An arginine sits on a strand of the N-acetyltransferase from Rheinheimera, its long, positively charged side chain offering a partner both a greasy stem and a polar tip. Near it lie acidic and hydrophobic residues and a short helical stretch carrying a proline. This is the site that our antibody Fv faces.

Target sequence: MQVQHQIPQCCFIYQAEGAEARLEYRLFQAQGQPAVDLYHTFVPPEFRGQGIAALLTTAALEWARQQHLQIHASCSYVARQLEVSGKN

Starting antibody: VH: QVQLQESGPGLVKPSETLSLTCAVSGYSISSGELWGWIRQPPGKGLEWIGSIYHDGSTAYNPSLKSRVTISVDTSKNQFSLKLSSVTAADTAVYYCAGIDLFIDAVLNWGQGTLVTVSS VL: QSVLTQPPSVSAAPGQKVTISCSGSSSNSGGYFVSWYQQLPGTAPKLLIYDNSKRPSGIPDRFSGSKSGTSATLGITGLQTGDEADYYCGTKDRSPGLVFGGGTKLEIK

The two are predicted to dock like this:
């Protein structure tokens, strides 16, 4: 696991060999409840096809669940991941 | 009640490092807020310098990033700013700040301390 | 130049109403909540409005805020001489951190 969580930057990052992938989020209040929107995932060409987006998404969802955050996913990749997990 | 107080030298020579400390009272620095520095040149607007979380992770204003270090000392309930290679353009009132992660707003401001960069 | 654009000044008489605009972009005020700060002469700023339109405890309801698209507006009714101050909008930017408007000086005539 080489995923790093950068709280002041609101992102999860994966770095290897001079390249960086990231998942960006925004914290907010939804009807007075703490919430997170996972809104952008970027995987550079160097990492494509290696499951890095799934690795970042898993880390973000685990963190959000442990923090009891209401989870929103405006990023289509993350929205698909939530749909698959919720059907299990 | 949260109170923030800046301390440090009010006069810094050009090319030297500006160094400030913010003491936090009435609240634990480890309680989940961001702690930041914001500056205001005399007669001008507000500029965010950077923020730190209690785990030591940071975010910096891209225009200042190469010269800024923000640190936290949880045992003293303090955080600090170092700004290297200062010029007259760095003369400003420096505020320490408590920033809420969920509303993206500065909830608490220090009183501010003027730092003048002059030979 | 400021990332968020505000008029440099506005003026009005006591008892009147003013509005102060704040214009940003999709990378900041278009995607994030806007806050407003009041800075009385010689003092630190204080939070006046957050989440576009909400008032912290102790802020009277003659202060109001709104946002439409990338533009935000601070409204002040029933102007008092004690409202003479600089007013700043602020929000998050996708380049990390906070960005502020250039400030608006409110003069009470």
């Amino acid at each position: 696991m080489q995923v790093q969580h950068q709280i002041p930057q609101c992102c999860f990052i994966y770095q290897a060999e001079g390249a960086e992938a990231r998942l960006e989020y925004r914290l907010f209040q939804a009807q007075g409840q703490p919430a997170v929107d996972l809104y952008h995932t970027f995987v550079p060409p160097e990492f494509r096809g290696q499951g890095i987006a799934a690795l970042l998404t898993t880390a973000a969802l685990e963190w959000a669940r442990q923090q009891h955050l209401q989870i929103h996913a405006s990023c289509s990749y993350v929205a698909r991941q939530l749909e698959v997990s919720g059907k299990n | 009640q949260v109170q923030l107080q800046e301390s440090g030298p009010g006069l810094v020579k050009p090319s030297e490092t500006l160094s400030l400390t913010c003491a936090v009272s009435g609240y634990s620095i480890s309680s989940g807020e961001l702690w930041g520095w914001i500056r205001q040149p005399p007669g001008k607007g507000l500029e965010w310098i950077g923020s730190i979380y209690h785990d030591g992770s940071t975010a910096y204003n891209p225009s200042l990033k190469s010269r800024v270090t923000i640190s936290v000392d949880t045992s003293k309930n303090q955080f600090s700013l170092k700004l290297s290679s200062v010029t007259a353009a760095d003369t400003a009132v420096y505020y320490c700040a408590g920033i809420d992660l969920f509303i993206d707003a500065v909830l608490n401001w220090g009183q501010g301390t003027l730092v003048t960069v002059s030979s | 130049q400021s990332v968020l654009t505000q008029p440099p000044s506005v003026s009005a008489a006591p008892g009147q109403k003013v509005t102060i605009s704040c214009s940003g972009s999709s990378s900041n005020s278009g995607g994030y909540f806007v806050s407003w700060y009041q800075q009385l002469p010689g003092t630190a700023p204080k939070l006046l409005i957050y989440d576009n339109s909400k008032r912290p405890s102790g802020i009277p309801d003659r202060f109001s805020g709104s946002k439409s698209g990338t533009s935000a507006t601070l409204g002040i009714t029933g102007l008092q001489t004690g409202d003479e101050a600089d007013y700043y909008c602020g929000t998050k930017d996708r380049s990390p951190g906070l960005v502020f408007g250039g400030g608006t000086k409110l003069e009470i005539k």

Residues are numbered sequentially along each chain, not by an antibody scheme. The structures are predictions and every statement about binding is inferred from them, with nothing measured. Each variant is built on the best design so far, called the reference, and compared with it.

## Arginine in CDR-L1

What happens with light-chain Tyr32→Arg? Computed binding goes up, and this variant becomes the reference. The tyrosine lay against target Arg26. The arginine brings a like charge close to that residue but forms a salt bridge with target Asp37, while light-chain Phe33 moves against Arg26. These gains seem to outweigh the repulsion.

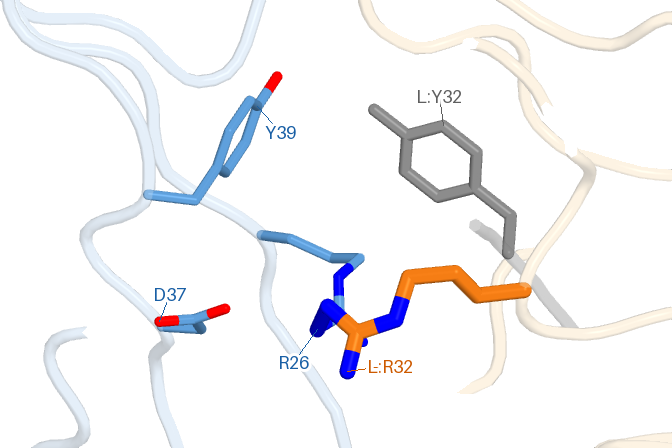
Light-chain Tyr32→Arg near target Arg26, Asp37 and Tyr39, with the old side chain gray, the new one orange and target residues blue. Here and below, any dashes link polar atoms that lie close in one sampled model; only those that persist from model to model count as bonds in the text.

## Heavy-chain 59 and 101

How do heavy-chain Ala59→Asp and Leu101→Met fare together? Computed binding falls sharply, so we keep the reference. The alanine touched target Pro8 and the leucine target Leu27, but the variant cannot be placed reliably. With no new contacts to read, we cannot separate the added charge from the longer, more flexible methionine.

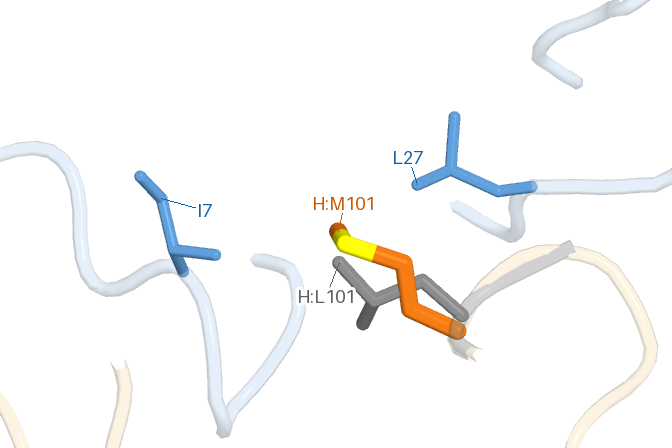
Heavy-chain Leu101→Met, overlaid on the earlier design's pose, with target Ile7 and Leu27.

## A charge reversal and a larger ring

Suppose we make light-chain Arg32→Asp and Phe33→Trp? Computed binding goes down, and neither is kept. The aspartate pairs with target Arg26, replacing the arginine's bridge to target Asp37, and the tryptophan meets target Arg26 and Phe28 as the phenylalanine did. Turning a repulsion into an attraction is not enough here, perhaps because Asp37 loses its partner or the ring is too bulky.

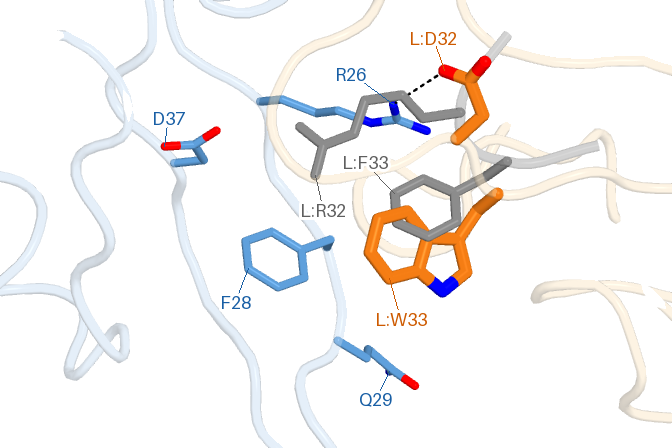
Light-chain Phe33→Trp and Arg32→Asp with target Arg26, Phe28, Gln29 and Asp37.

## A lysine and a hydroxyl

What of heavy-chain Leu107→Lys with light-chain Phe33→Tyr? Computed binding rises, and both enter the reference. Neither leucine nor lysine holds a lasting contact with the target. The tyrosine stays against target Arg26 but leaves Phe28. Elsewhere, heavy-chain Ala59 reaches target Gln9 and light-chain Arg94 reaches target Glu24, so a small resettling of the interface may explain the gain.

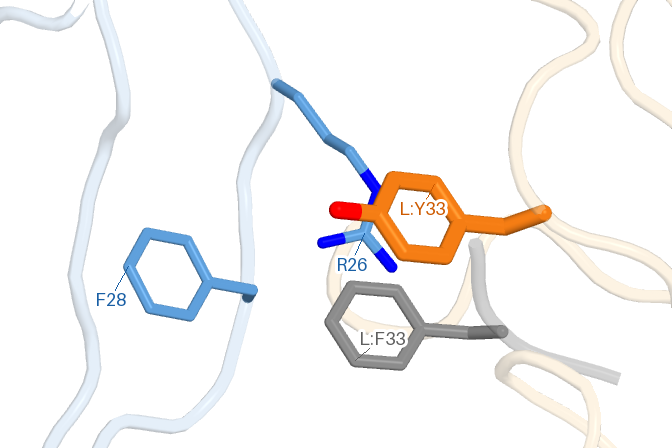
Light-chain Phe33→Tyr beside target Arg26 and Phe28.

## Two aspartates

Now take heavy-chain Asp55→Asn and light-chain Asp51→Tyr: which way do they move us? Computed binding goes down, and the reference stands. The asparagine only grazes target Ile7, like the aspartate before it. The tyrosine, at a position that had no regular contact, leans on target Phe28 and hydrogen-bonds to the backbone of Gln29. Yet heavy-chain Tyr53 loses target Pro8, so a gain at one edge may be paid for at another.

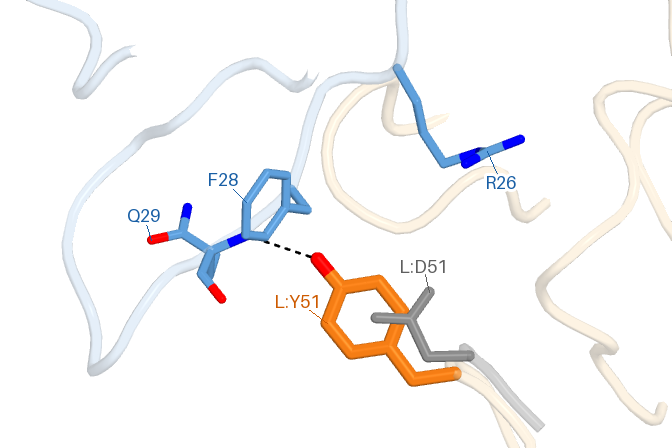
Light-chain Asp51→Tyr with target Arg26, Phe28 and Gln29.

## An isomer in CDR-H3

What does heavy-chain Leu101→Ile do alone? It lowers computed binding, and leucine stays. Both isomers touch target Leu27, but light-chain Arg94 now loses target Glu24. Isoleucine branches closer to the backbone, which may shift how the antibody sits. Equal size and hydrophobicity do not guarantee an equal fit.

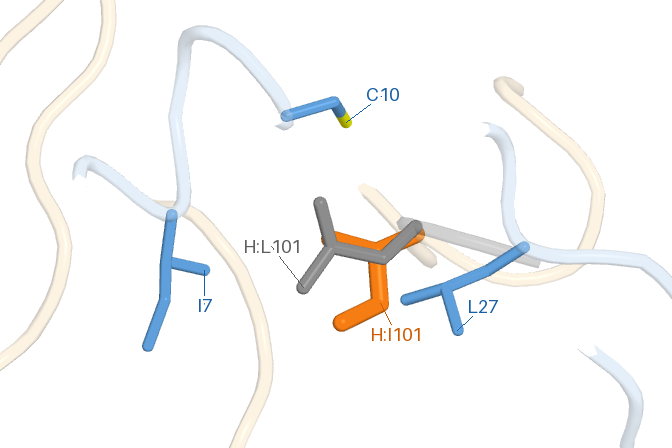
Heavy-chain Leu101→Ile among target Ile7, Cys10 and Leu27.

## Two tyrosine hydroxyls

What follows from heavy-chain Tyr53→Phe and light-chain Tyr33→Phe? Computed binding holds about level, and the reference is unchanged. The heavy-chain ring still covers target Ile7 and Pro8, and the light-chain ring still meets target Arg26. The rings appear to do the work, with little owed to the hydroxyls.

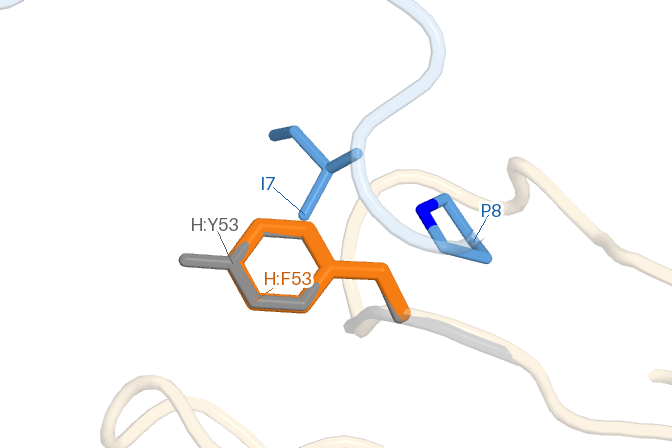
Heavy-chain Tyr53→Phe beside target Ile7 and Pro8.

## Arginine and histidine in CDR-H2

And if we try heavy-chain Tyr53→Arg with Asp55→His? Computed binding drops steeply, and both are discarded. The tyrosine lay over target Ile7 and Pro8, with the aspartate brushing Ile7, but the variant has no trustworthy arrangement on the target. A flexible, charged side chain probably suits this nonpolar patch poorly, though the histidine may share the blame.

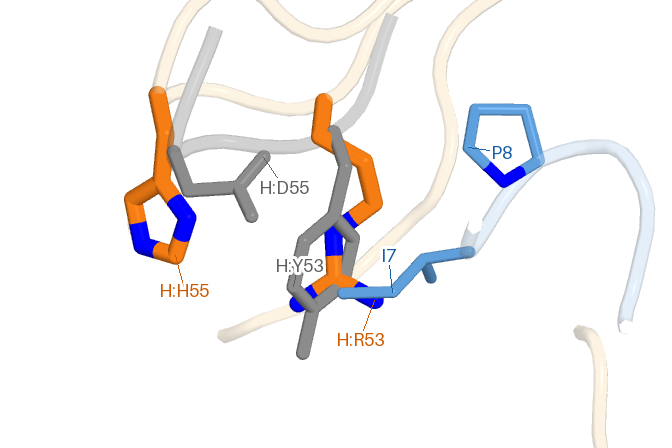
Heavy-chain Tyr53→Arg and Asp55→His with target Ile7 and Pro8.

## Heavy-chain 59 and light-chain 98

How does heavy-chain Ala59→Asp fare when paired with light-chain Leu98→Arg? Up goes computed binding, and the pair joins the reference. The aspartate keeps the alanine's contacts with target Pro8 and Gln9, while light-chain position 98 has no settled contact before or after. Light-chain Lys92 gains a hydrogen bond to the backbone of target Gln9, and light-chain Arg94 approaches the like charge of target Arg22.

The benefit may be indirect, and neither mutation can claim it alone. Since the aspartate is tolerated here, methionine becomes the likelier cause of the earlier drop.

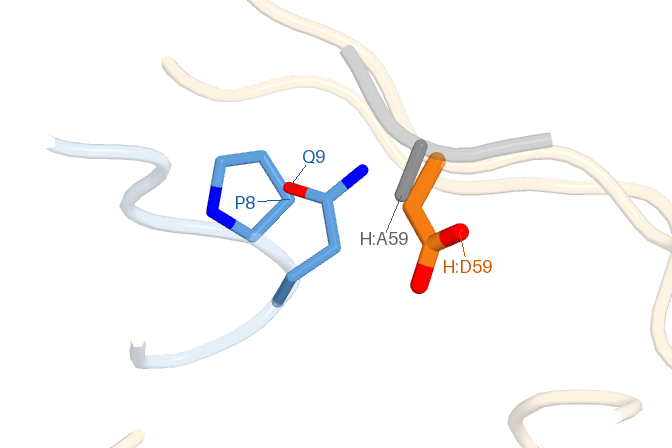
Heavy-chain Ala59→Asp beside target Pro8 and Gln9.

## A proline in CDR-L3

What about heavy-chain Tyr53→Phe with light-chain Arg94→Pro? Computed binding hardly moves, so the reference remains. The phenylalanine keeps target Ile7 and Pro8. The arginine bridged to target Glu24 while lying against the positive Arg22, whereas proline simply touches Glu24. Losing an attraction along with a repulsion may roughly balance, and heavy-chain Asp104 gains a salt bridge with target Arg26.

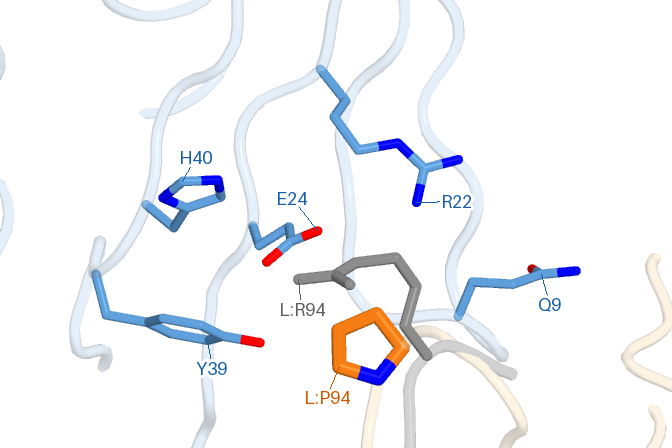
Light-chain Arg94→Pro with target Gln9, Arg22, Glu24, Tyr39 and His40.

## Histidine in CDR-H3

Where does heavy-chain Phe102→His take us? Computed binding declines, and phenylalanine is retained. It nestles among target Leu27, Phe28, Pro34 and Leu69, and the smaller, more polar histidine lets go of Pro34 and Leu69. Light-chain Arg32 picks up target Tyr39 and light-chain Lys92 target Cys10, but these apparently cannot replace a well-filled hydrophobic patch.

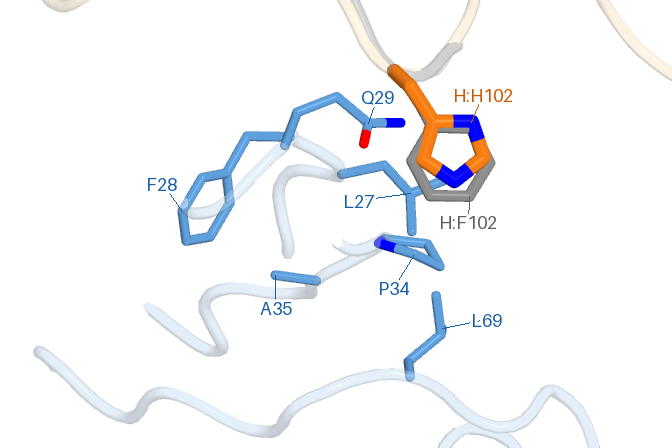
Heavy-chain Phe102→His with target Leu27, Phe28, Gln29, Pro34, Ala35 and Leu69.

## Acids in CDR-L1

What comes of light-chain Ser29→Asp and Tyr33→Asp? Computed binding goes down, and we keep neither. Light-chain position 29 makes no consistent contact either way. At 33, the ring against target Arg26 gives way to a salt bridge, but light-chain Asp51, which by now pairs with Arg26 in the reference, loses its own. The variant seems to trade one bridge for another while giving up a ring.

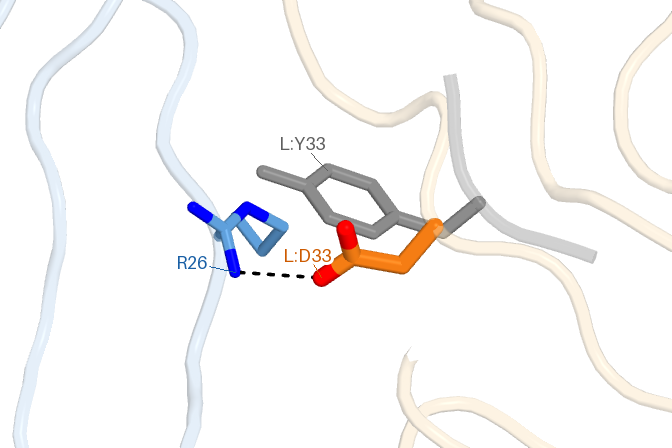
Light-chain Tyr33→Asp beside target Arg26.

## A tyrosine on each chain

Consider heavy-chain Phe102→Tyr with light-chain Asp51→Tyr: what would you expect? Computed binding falls a long way, leaving the reference in place. The heavy-chain tyrosine keeps target Leu27, Phe28, Pro34 and Leu69, though its hydroxyl may sit poorly among them. The light-chain tyrosine exchanges the salt bridge with target Arg26 for contact with Phe28. Either change could be costly.

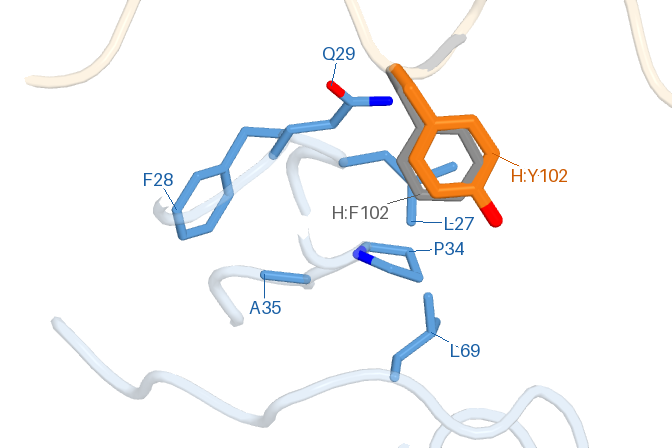
Heavy-chain Phe102→Tyr with target Leu27, Phe28, Gln29, Pro34, Ala35 and Leu69.

## Heavy-chain 57 and light-chain 33

How do heavy-chain Ser57→Asp and light-chain Tyr33→Trp behave? They bring a large drop in computed binding and are set aside. The serine rested against target Pro8 and the tyrosine against target Arg26, but the new complex is too uncertain to interpret. Charge beside the proline or bulk beside the arginine might be responsible, although tryptophan did find room there earlier.

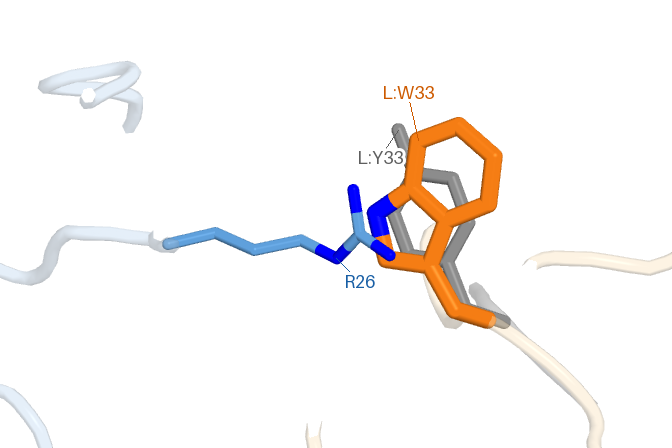
Light-chain Tyr33→Trp, overlaid on the earlier design's pose, beside target Arg26.

## Threonine in CDR-L3

What is the effect of light-chain Lys92→Thr? Computed binding is essentially unchanged, and lysine stays. The shorter threonine gives up the hydrogen bond to the backbone of target Gln9, while heavy-chain Asp104 gains a salt bridge with target Arg26. The hydrogen bond is either worth little or readily compensated.

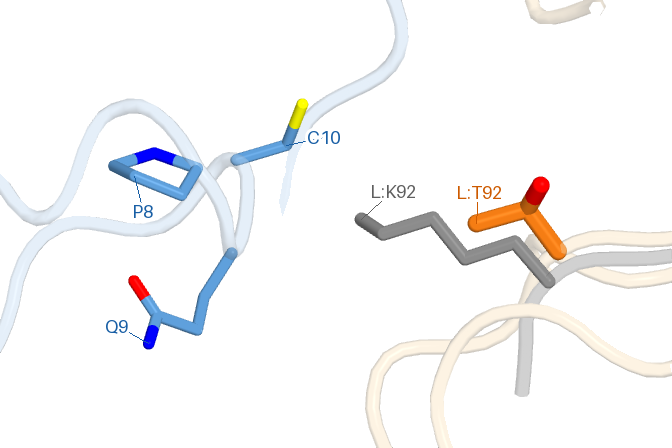
Light-chain Lys92→Thr near target Pro8, Gln9 and Cys10.

## Valine and serine

What if we make heavy-chain Leu101→Val and light-chain Tyr33→Ser? Computed binding goes down sharply, and the reference holds. The leucine met target Leu27 and the tyrosine target Arg26, whereas the variant yields no dependable placement. Shrinking both side chains plausibly removes too much contact surface.

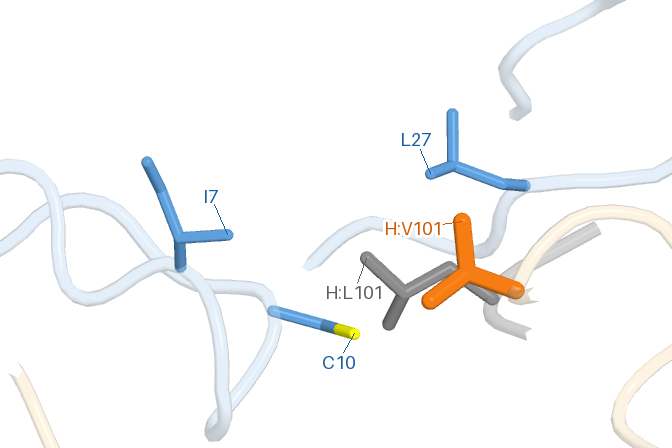
Heavy-chain Leu101→Val with target Ile7, Cys10 and Leu27.

## Two changes in CDR-L2

What do light-chain Asp51→Tyr and Lys54→Pro give? Computed binding is far lower, and neither is adopted. The aspartate bridged to target Arg26 and the lysine skimmed target Gln29, but the variant's position is unresolved. Tyrosine cannot make that bridge, and proline may distort the loop. All three variants with this tyrosine fall, though it never appears alone.

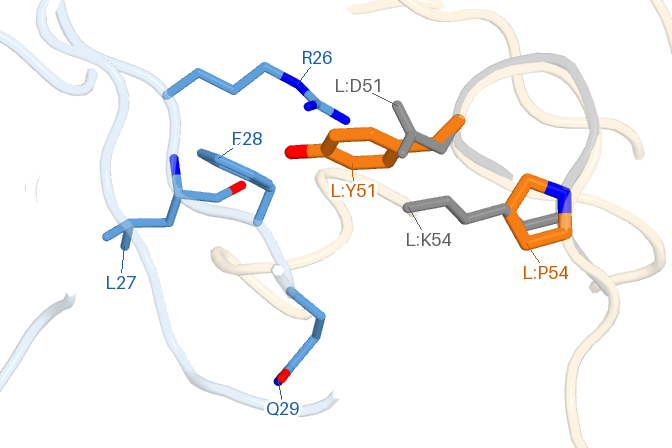
Light-chain Asp51→Tyr and Lys54→Pro, overlaid on the earlier design's pose, with target Arg26, Leu27, Phe28 and Gln29.

## Heavy-chain 101 and light-chain 29

How does the antibody take heavy-chain Leu101→Asp with light-chain Ser29→Leu? Computed binding plunges, so both are dropped. No reliable complex emerges. The serine had no stable contact to lose, which points to the aspartate: a charge in place of the leucine against target Leu27 would be costly to shield from water.

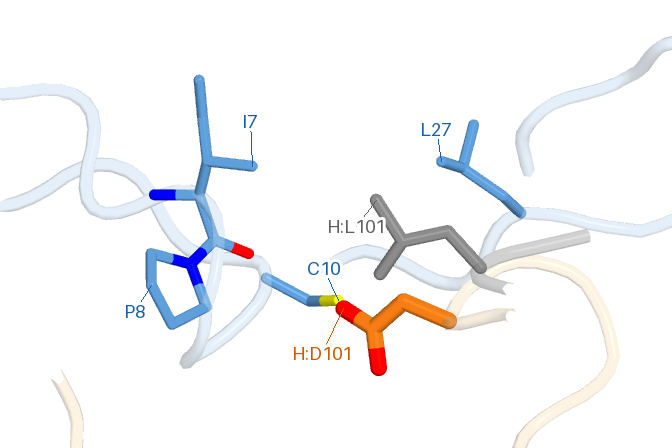
Heavy-chain Leu101→Asp, overlaid on the earlier design's pose, with target Ile7, Pro8, Cys10 and Leu27.

## What the target asks of a binder

The best design carries heavy-chain Ala59→Asp and Leu107→Lys with light-chain Tyr32→Arg, Phe33→Tyr and Leu98→Arg. Its computed binding is far above the start's, and its interface is predicted with confidence.

Final antibody: VH: QVQLQESGPGLVKPSETLSLTCAVSGYSISSGELWGWIRQPPGKGLEWIGSIYHDGSTDYNPSLKSRVTISVDTSKNQFSLKLSSVTAADTAVYYCAGIDLFIDAVKNWGQGTLVTVSS VL: QSVLTQPPSVSAAPGQKVTISCSGSSSNSGGRYVSWYQQLPGTAPKLLIYDNSKRPSGIPDRFSGSKSGTSATLGITGLQTGDEADYYCGTKDRSPGRVFGGGTKLEIK

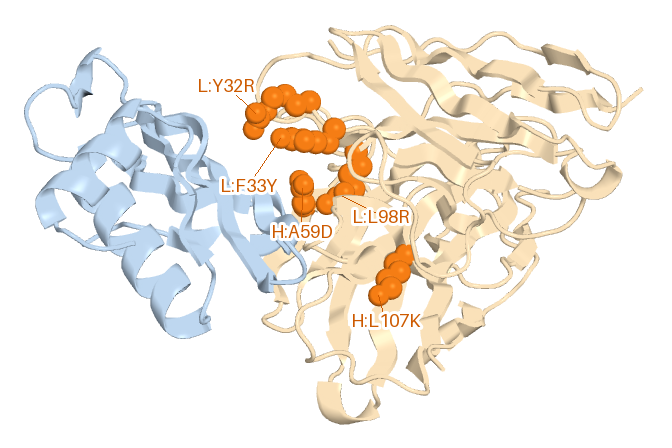
The whole final complex, with the target pale blue, the antibody pale orange and side chains that differ from the start as orange spheres.

The predictions favor a closely fitted hydrophobic core, with heavy-chain Leu101 against target Leu27 and heavy-chain Phe102 among target Leu27, Phe28, Pro34 and Leu69. Over target Ile7 and Pro8 they favor tyrosine or phenylalanine at heavy-chain 53. Heavy-chain Leu34, Ser57 and Asp59 also surround that proline, and the backbone of heavy-chain Thr58 hydrogen-bonds to target Gln9.

For target Arg26, they favor a tyrosine or phenylalanine ring at light-chain 33 and an aspartate at light-chain 51. Arginine is preferred to tyrosine at light-chain 32, although its early bridge to target Asp37 is not among the final contacts. Light-chain 92 and 94 appear more forgiving.

The predictions argue against reshaping heavy-chain Leu101, making heavy-chain Phe102 more polar, or replacing the rings at heavy-chain 53 and light-chain 33 with charged or small side chains, though much of that evidence comes from paired mutations. They also warn against giving target Arg26 a new acidic partner at the cost of contacts already in place.